User: The target is the flagellar secretion chaperone FliS from Thermotogota: MAGKEYSKYYTENQIMTASPAKLVSMLYEGAIKFIDEAVEAINSEDFIKANEKIKRVQDIVLELNLALDMERGGALAQNLRALYNYVFQRLIQANVKKDNDILKEVRGIISDLNSTWKEAMKTLGNTANIASDPNKPRFNISI

The starting minibinder is: MTNSEFLKETGRQVIELAKGLPPEQQKEFKKAVDKILKKAEEEGAADTKEGFLRVLFKLLALALAVTFLLL

Folding the sequences together gives this model.
Amino acid sequence: MAGKEYSKYYTENQIMTASPAKLVSMLYEGAIKFIDEAVEAINSEDFIKANEKIKRVQDIVLELNLALDMERGGALAQNLRALYNYVFQRLIQANVKKDNDILKEVRGIISDLNSTWKEAMKTLGNTANIASDPNKPRFNISI
Amino acid sequence: MTNSEFLKETGRQVIELAKGLPPEQQKEFKKAVDKILKKAEEEGAADTKEGFLRVLFKLLALALAVTFLLL
Repeated sequence: MAGKEYSKYYTENQIMTASPAKLVSMLYEGAIKFIDEAVEAINSEDFIKANEKIKRVQDIVLELNLALDMERGGALAQNLRALYNYVFQRLIQANVKKDNDILKEVRGIISDLNSTWKEAMKTLGNTANIASDPNKPRFNISI
Repeated sequence: MTNSEFLKETGRQVIELAKGLPPEQQKEFKKAVDKILKKAEEEGAADTKEGFLRVLFKLLALALAVTFLLL
């Protein structure tokens, strides 16, 4: 599973104690690190390593896509799935062509996702925690 | 539908999804969507493929955050 792929960059204790919001950010950060490693591998003409790192990014994108499917959504879920599919296809092209410009494009997209996610979780999660005195942890829409 | 209209509709859908959250959080998500769309309009982001996709991903990151908070 994608979870094991990013454990190289985080201790097992960090993963086991991370909040769900932190785990999503860790997936984005892992993808960015794998992209950076793929770029370096291409620069060094180590195309076997580049292929491996790009595939790990694809695994992370797939995991994010699967999490969205569990949320069950209308047009928003379909749009997000289409965008993850776009990223997936760009990663295929980057790997086939060994094209670092495409990897840079994908890196920018994932970096934007991570920054937006962190800001939303920090601001809104803190607000929710502060207002959790009514403690409505009723997010049991388990699908 | 134009790219600009698509971005505005996506933002509207995020705000609609956020209606399941407490009012204070609804206000924060609306503010975030409005800020993203306003900046996108000022920069003409819908006029290029790269700009359109970057804004769309930001809006969908907010959608993901809403669904997470609803869990």

How does it sit on the target?

Expert: Mostly through its third helix, which runs from target Y86 past L83 and L113 to W117 and M121, with a salt bridge from binder R54 to target D112. Helix 1 meets target L76, and helix 2 meets target L124. All structures and binding outcomes here are computed predictions, not measurements. Each mutant is compared with the template, the best design so far.

User: What is your best estimate: does F57Y strengthen, weaken or preserve binding?

Expert: It weakens binding, by this prediction. On helix 3, F57 rests against target L83, V87, I109 and L113, while the mutant cannot be placed reliably. Burying a hydroxyl among those hydrophobic side chains may be costly.

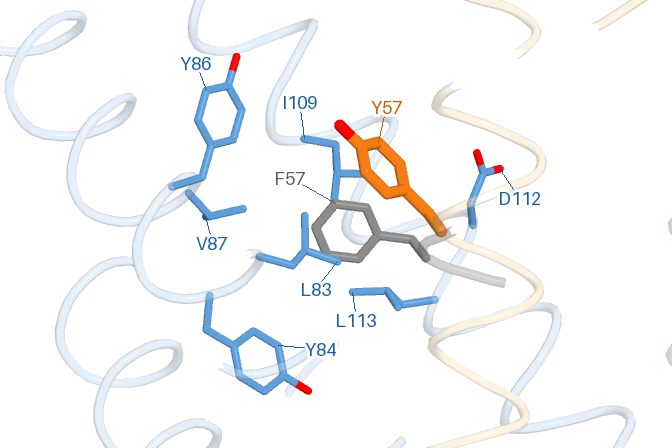
F57Y near target L83, V87, I109 and L113, with the old side chain gray, the new one orange and target residues blue. These views use one predicted model apiece and draw its polar contacts as dashes; the text counts only contacts that most of the models share.

User: Give me a call on V14T: keep, cut or indifferent?

Expert: Indifferent; predicted binding is about flat, so the template stands. On helix 1, valine packs against target L76, which the more polar threonine only grazes. Binder Q25 gains target T127 and A128, while binder E28 loses target L124.

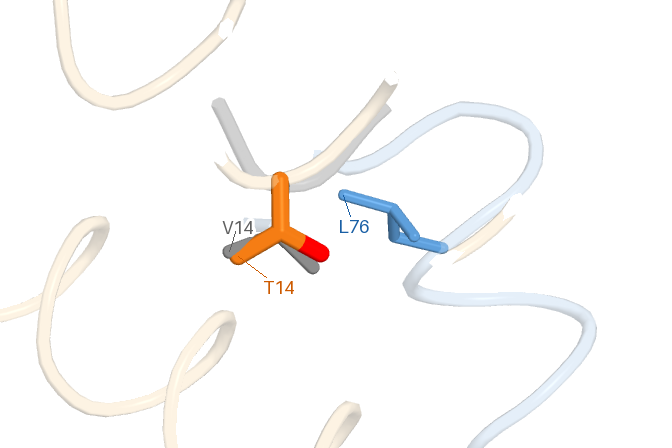
V14T beside target L76.

User: Is L70N harmful or helpful?

Expert: Harmful, the prediction suggests. L70, late in helix 3, has no steady target contact, so contacts do not explain why the mutant lacks a clear placement.

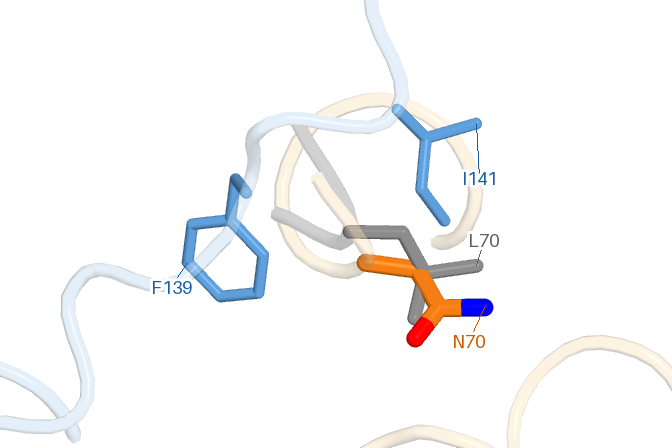
L70N laid onto the template's pose, near target F139 and I141.

User: How does K49N with F68E compare with the template?

Expert: It is predicted to underperform, with no dependable pose. At opposite ends of helix 3, K49 meets target Y86 and F68 meets target P20, A21, W117 and M121. A charge in that nonpolar patch could hurt, but either mutation may be responsible.

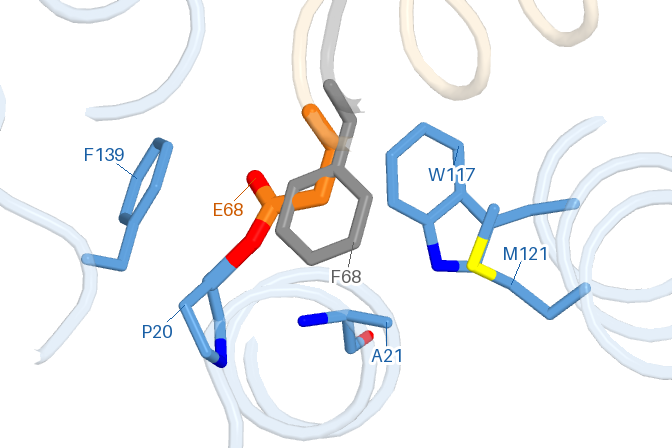
F68E near target P20, A21, W117 and M121.

User: What does L64V do to binding?

Expert: It weakens predicted binding. L64 on helix 3 leans on target W117, and the mutant's position is uncertain. Valine is shorter and branches near the backbone, so it may suit both the contact and the helix less well.

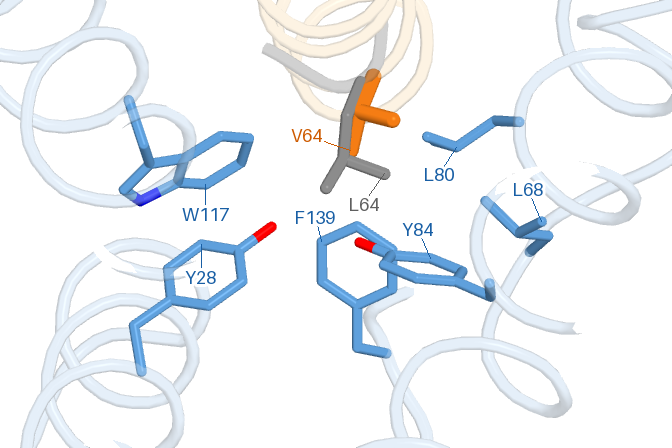
L64V near target L80 and W117.

User: Tag the T67H plus L71V mutant: better, worse or tie.

Expert: Worse, as modelled. T67 on helix 3 has no stable partner, and L71 in the terminal loop only brushes target N140. The mutant has no reliable pose, and such sparse contacts leave the loss unexplained.

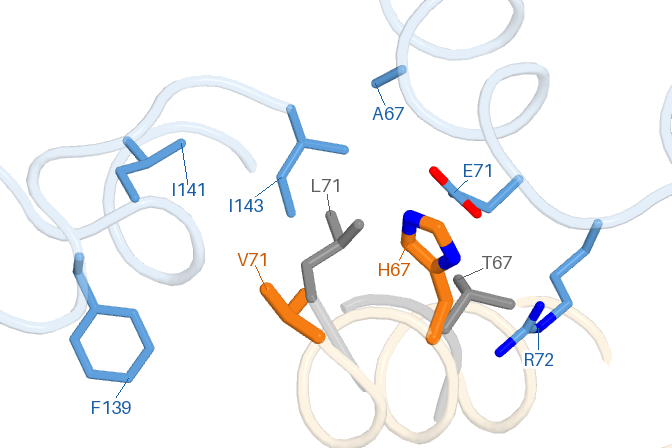
T67H and L71V near target R72, F139 and I143.

User: Would you estimate that A63Y strengthens, weakens or preserves binding?

Expert: Weakens, by this computed estimate. A63 on helix 3 lightly touches target L76, and the mutant finds no clear seat. A large ring may crowd this spot.

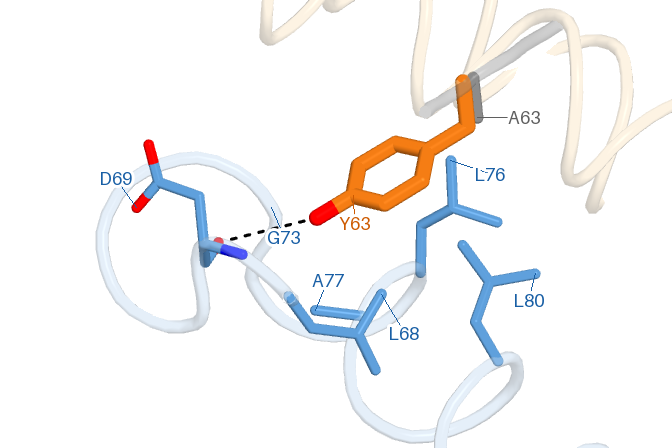
A63Y near target G73, L76 and L80.

User: Keep, cut or indifferent on L64N with L71S?

Expert: Keep; predicted binding improves, making this the template. N64 retains target W117 and adds L80, while S71 skims target R72 instead of N140. Binder R54, F57 and T67 gain target I109, L80 and R72, respectively. Helix 3 may settle more closely, though neither mutation can take sole credit.

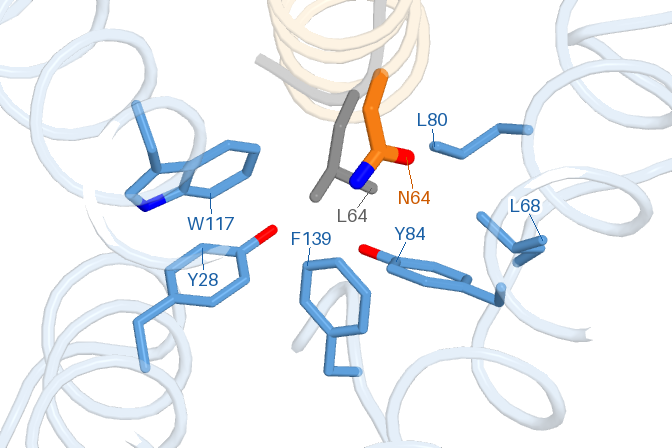
L64N near target Y28, L80, Y84 and W117.

User: Is F6D with F68L harmful or helpful?

Expert: Very harmful, according to the prediction, which yields no trustworthy pose. F6 on helix 1 only grazes target N79, whereas F68 covers target P20, A21, W117 and M121. Leucine may cover that patch poorly, or aspartate may disturb the binder's fold.

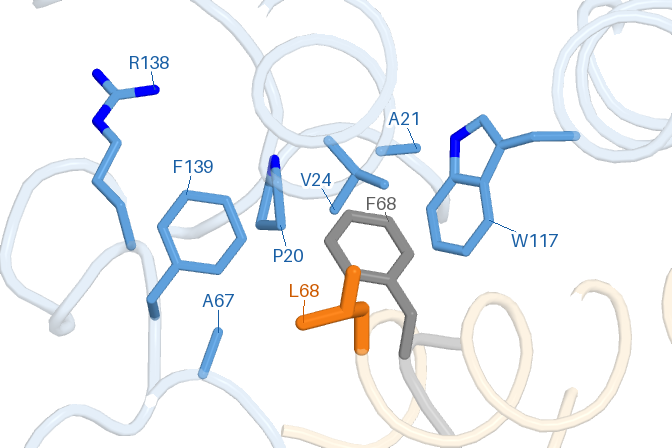
F68L near target P20, A21 and W117.

User: Evaluate V14T against the current template.

Expert: It is predicted to outperform the template, and replaces it. As before, packing against target L76 fades to a light touch, so the contacts do not explain the gain. The same mutation can evidently fare differently once other positions change.

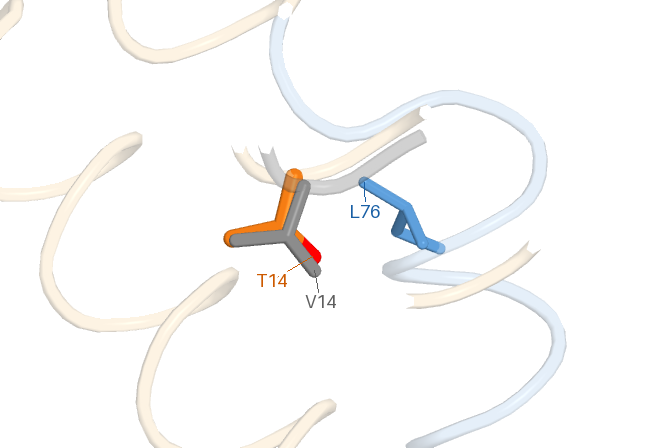
V14T next to target L76.

User: What does N64V do to binding?

Expert: It greatly weakens predicted binding. Valine keeps target W117 but loses L80. Having now trailed both leucine and asparagine, it may simply have an unsuitable shape, as both of those extend farther before branching.

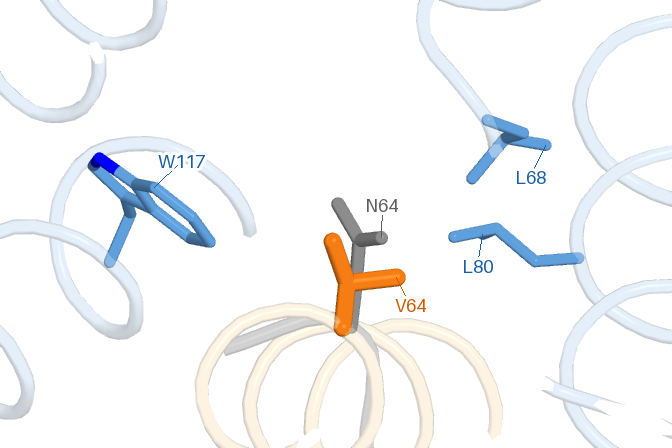
N64V near target L68, L80 and W117.

User: Better, worse or tie for F57R?

Expert: Far worse, as predicted. F57 lies against target L83, I109 and L113, and the mutant has no convincing placement. Together with the tyrosine result, this suggests that the patch dislikes large side chains with polar tips.

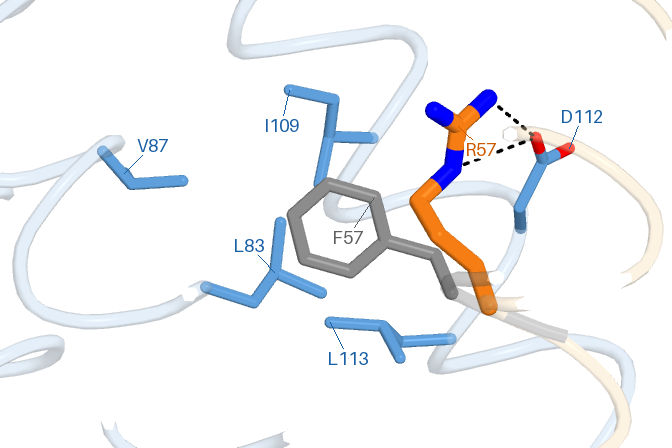
F57R near target L83, I109, D112 and L113.

User: What is your estimate for A32M: stronger, weaker or preserved binding?

Expert: Much stronger, by this prediction, and it becomes the template. A32 on helix 2 has no lasting contact, whereas methionine reaches target E119, A120, T123 and L124. Binder Q25 also gains hydrogen bonds to target T127 and the backbone of target L124. The long, flexible side chain plausibly fills a gap between the helices.

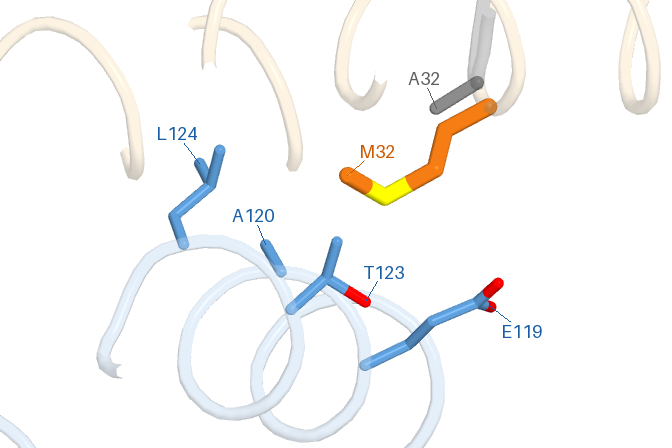
A32M near target E119, A120, T123 and L124.

User: Your call on F57A with L62I: keep, cut or indifferent?

Expert: Keep; predicted binding improves greatly, and both enter the template. F57 contacts target L80, L83, V87, I109 and L113, of which alanine retains only L113. On the same helix, I62 meets target T116 just as leucine does. Binder L53, A61 and F68 gain target I109, L113 and F139, respectively, while binder M32 loses target T123 and L124, and binder L56 loses target L83. Removing the ring may let helix 3 sit better overall, but the two mutations are not tested separately.

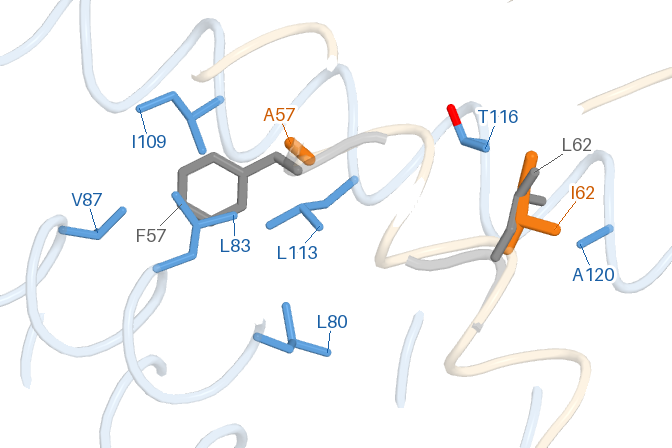
F57A and L62I near target L83, I109, L113 and T116.

User: Is L17F harmful or helpful?

Expert: Neither, going by the prediction, so L17 stays. This helix 1 leucine touches target L76, and phenylalanine adds target R72 and G73. Extra contact with that loop seems to bring no net benefit.

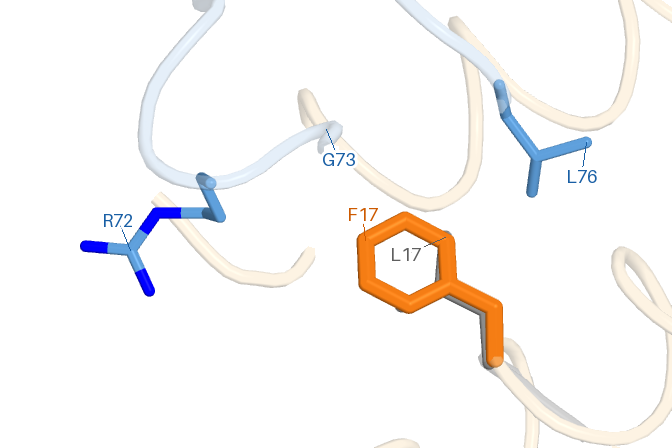
L17F near target R72, G73 and L76.

User: Evaluate A57W with A63W against the template.

Expert: It is expected to underperform by a wide margin. W57 spreads from target L113 to L80, L83, Y84, V87 and I109, and W63 from target L76 to G73, A77 and L80. Despite some further gains, binder K49, L53 and R54 lose target Y86, I109 and G108, respectively. One or both rings may lever the start of helix 3 away.

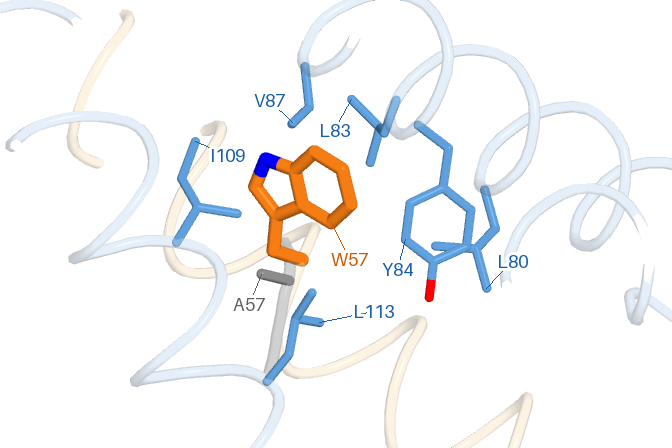
A57W near target L83, Y84, I109 and L113.

User: What do N64H and F68V together do to binding?

Expert: Nothing notable; predicted binding holds steady and the template stays. H64 keeps target L80, W117 and I143 and adds V24. V68 gives up the ring's broad packing, including target P20, M121 and F139, and only brushes target W117 and S142. A gain at one position may offset a loss at the other.

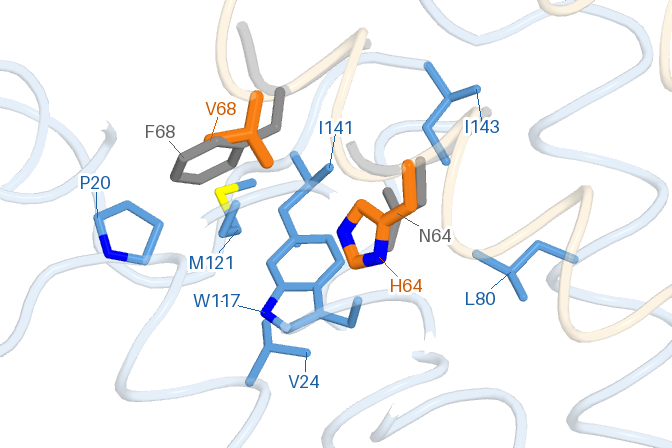
N64H and F68V near target P20, V24, L80 and W117.

User: Tag T14W: better, worse or tie.

Expert: Far worse, as computed. Tryptophan packs against target L76, which threonine only skims, but binder Q13 and L60 lose that residue and binder T67 loses target R72. The bulky ring seems to displace its neighbours, outweighing new contacts along helix 3.

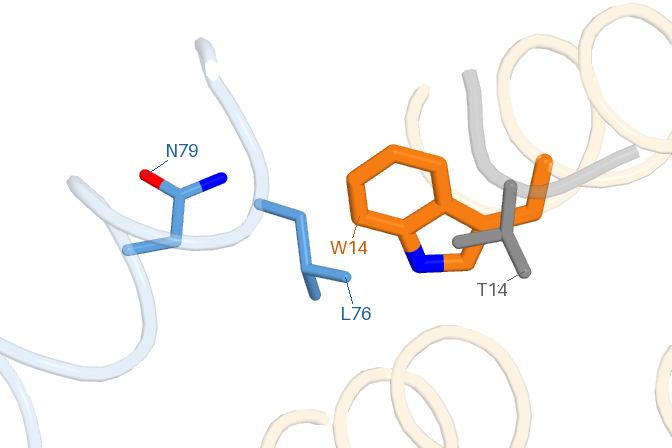
T14W near target L76 and N79.

User: Which design is best overall?

Expert: The one carrying V14T, A32M, F57A, L62I, L64N and L71S, which has a confidently modelled interface and is predicted to bind far better than the start: MTNSEFLKETGRQTIELAKGLPPEQQKEFKKMVDKILKKAEEEGAADTKEGFLRVLAKLLAIANAVTFLLS

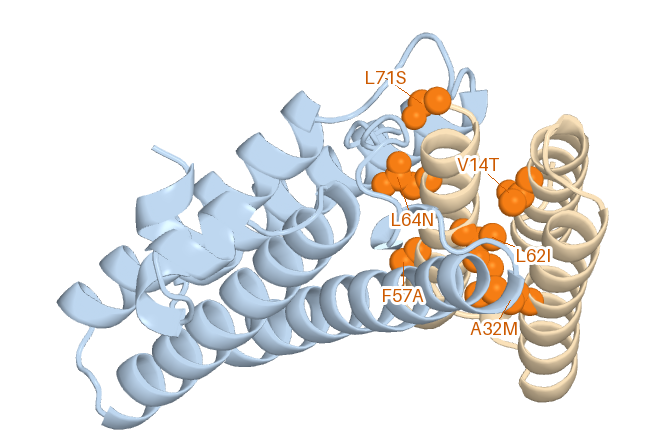
The final complex, with the target pale blue, the binder pale orange and side chains that differ from the start as orange spheres.

User: What does this target want from a binder?

Expert: The predictions favor a largely hydrophobic helix 3 face. Binder L53 lies on target Y86 and I109, L60 on target L76 and L80, A61 on target L113 and T116, and F68 on the patch around target W117. Binder R54 adds a salt bridge to target D112.

They also favor methionine at binder position 32, reaching target E119 and A120, and a side chain at 64 that touches both target L80 and W117, such as asparagine. Alanine at 57 does well paired with isoleucine at 62, as does threonine at 14 once N64 and S71 are present.

They disfavor tyrosine or arginine at 57, valine at 64, asparagine at 70, tyrosine at 63, tryptophan at 14, and paired tryptophans at 57 and 63. Added bulk appears useful where it bridges a gap without costing neighbouring residues their contacts.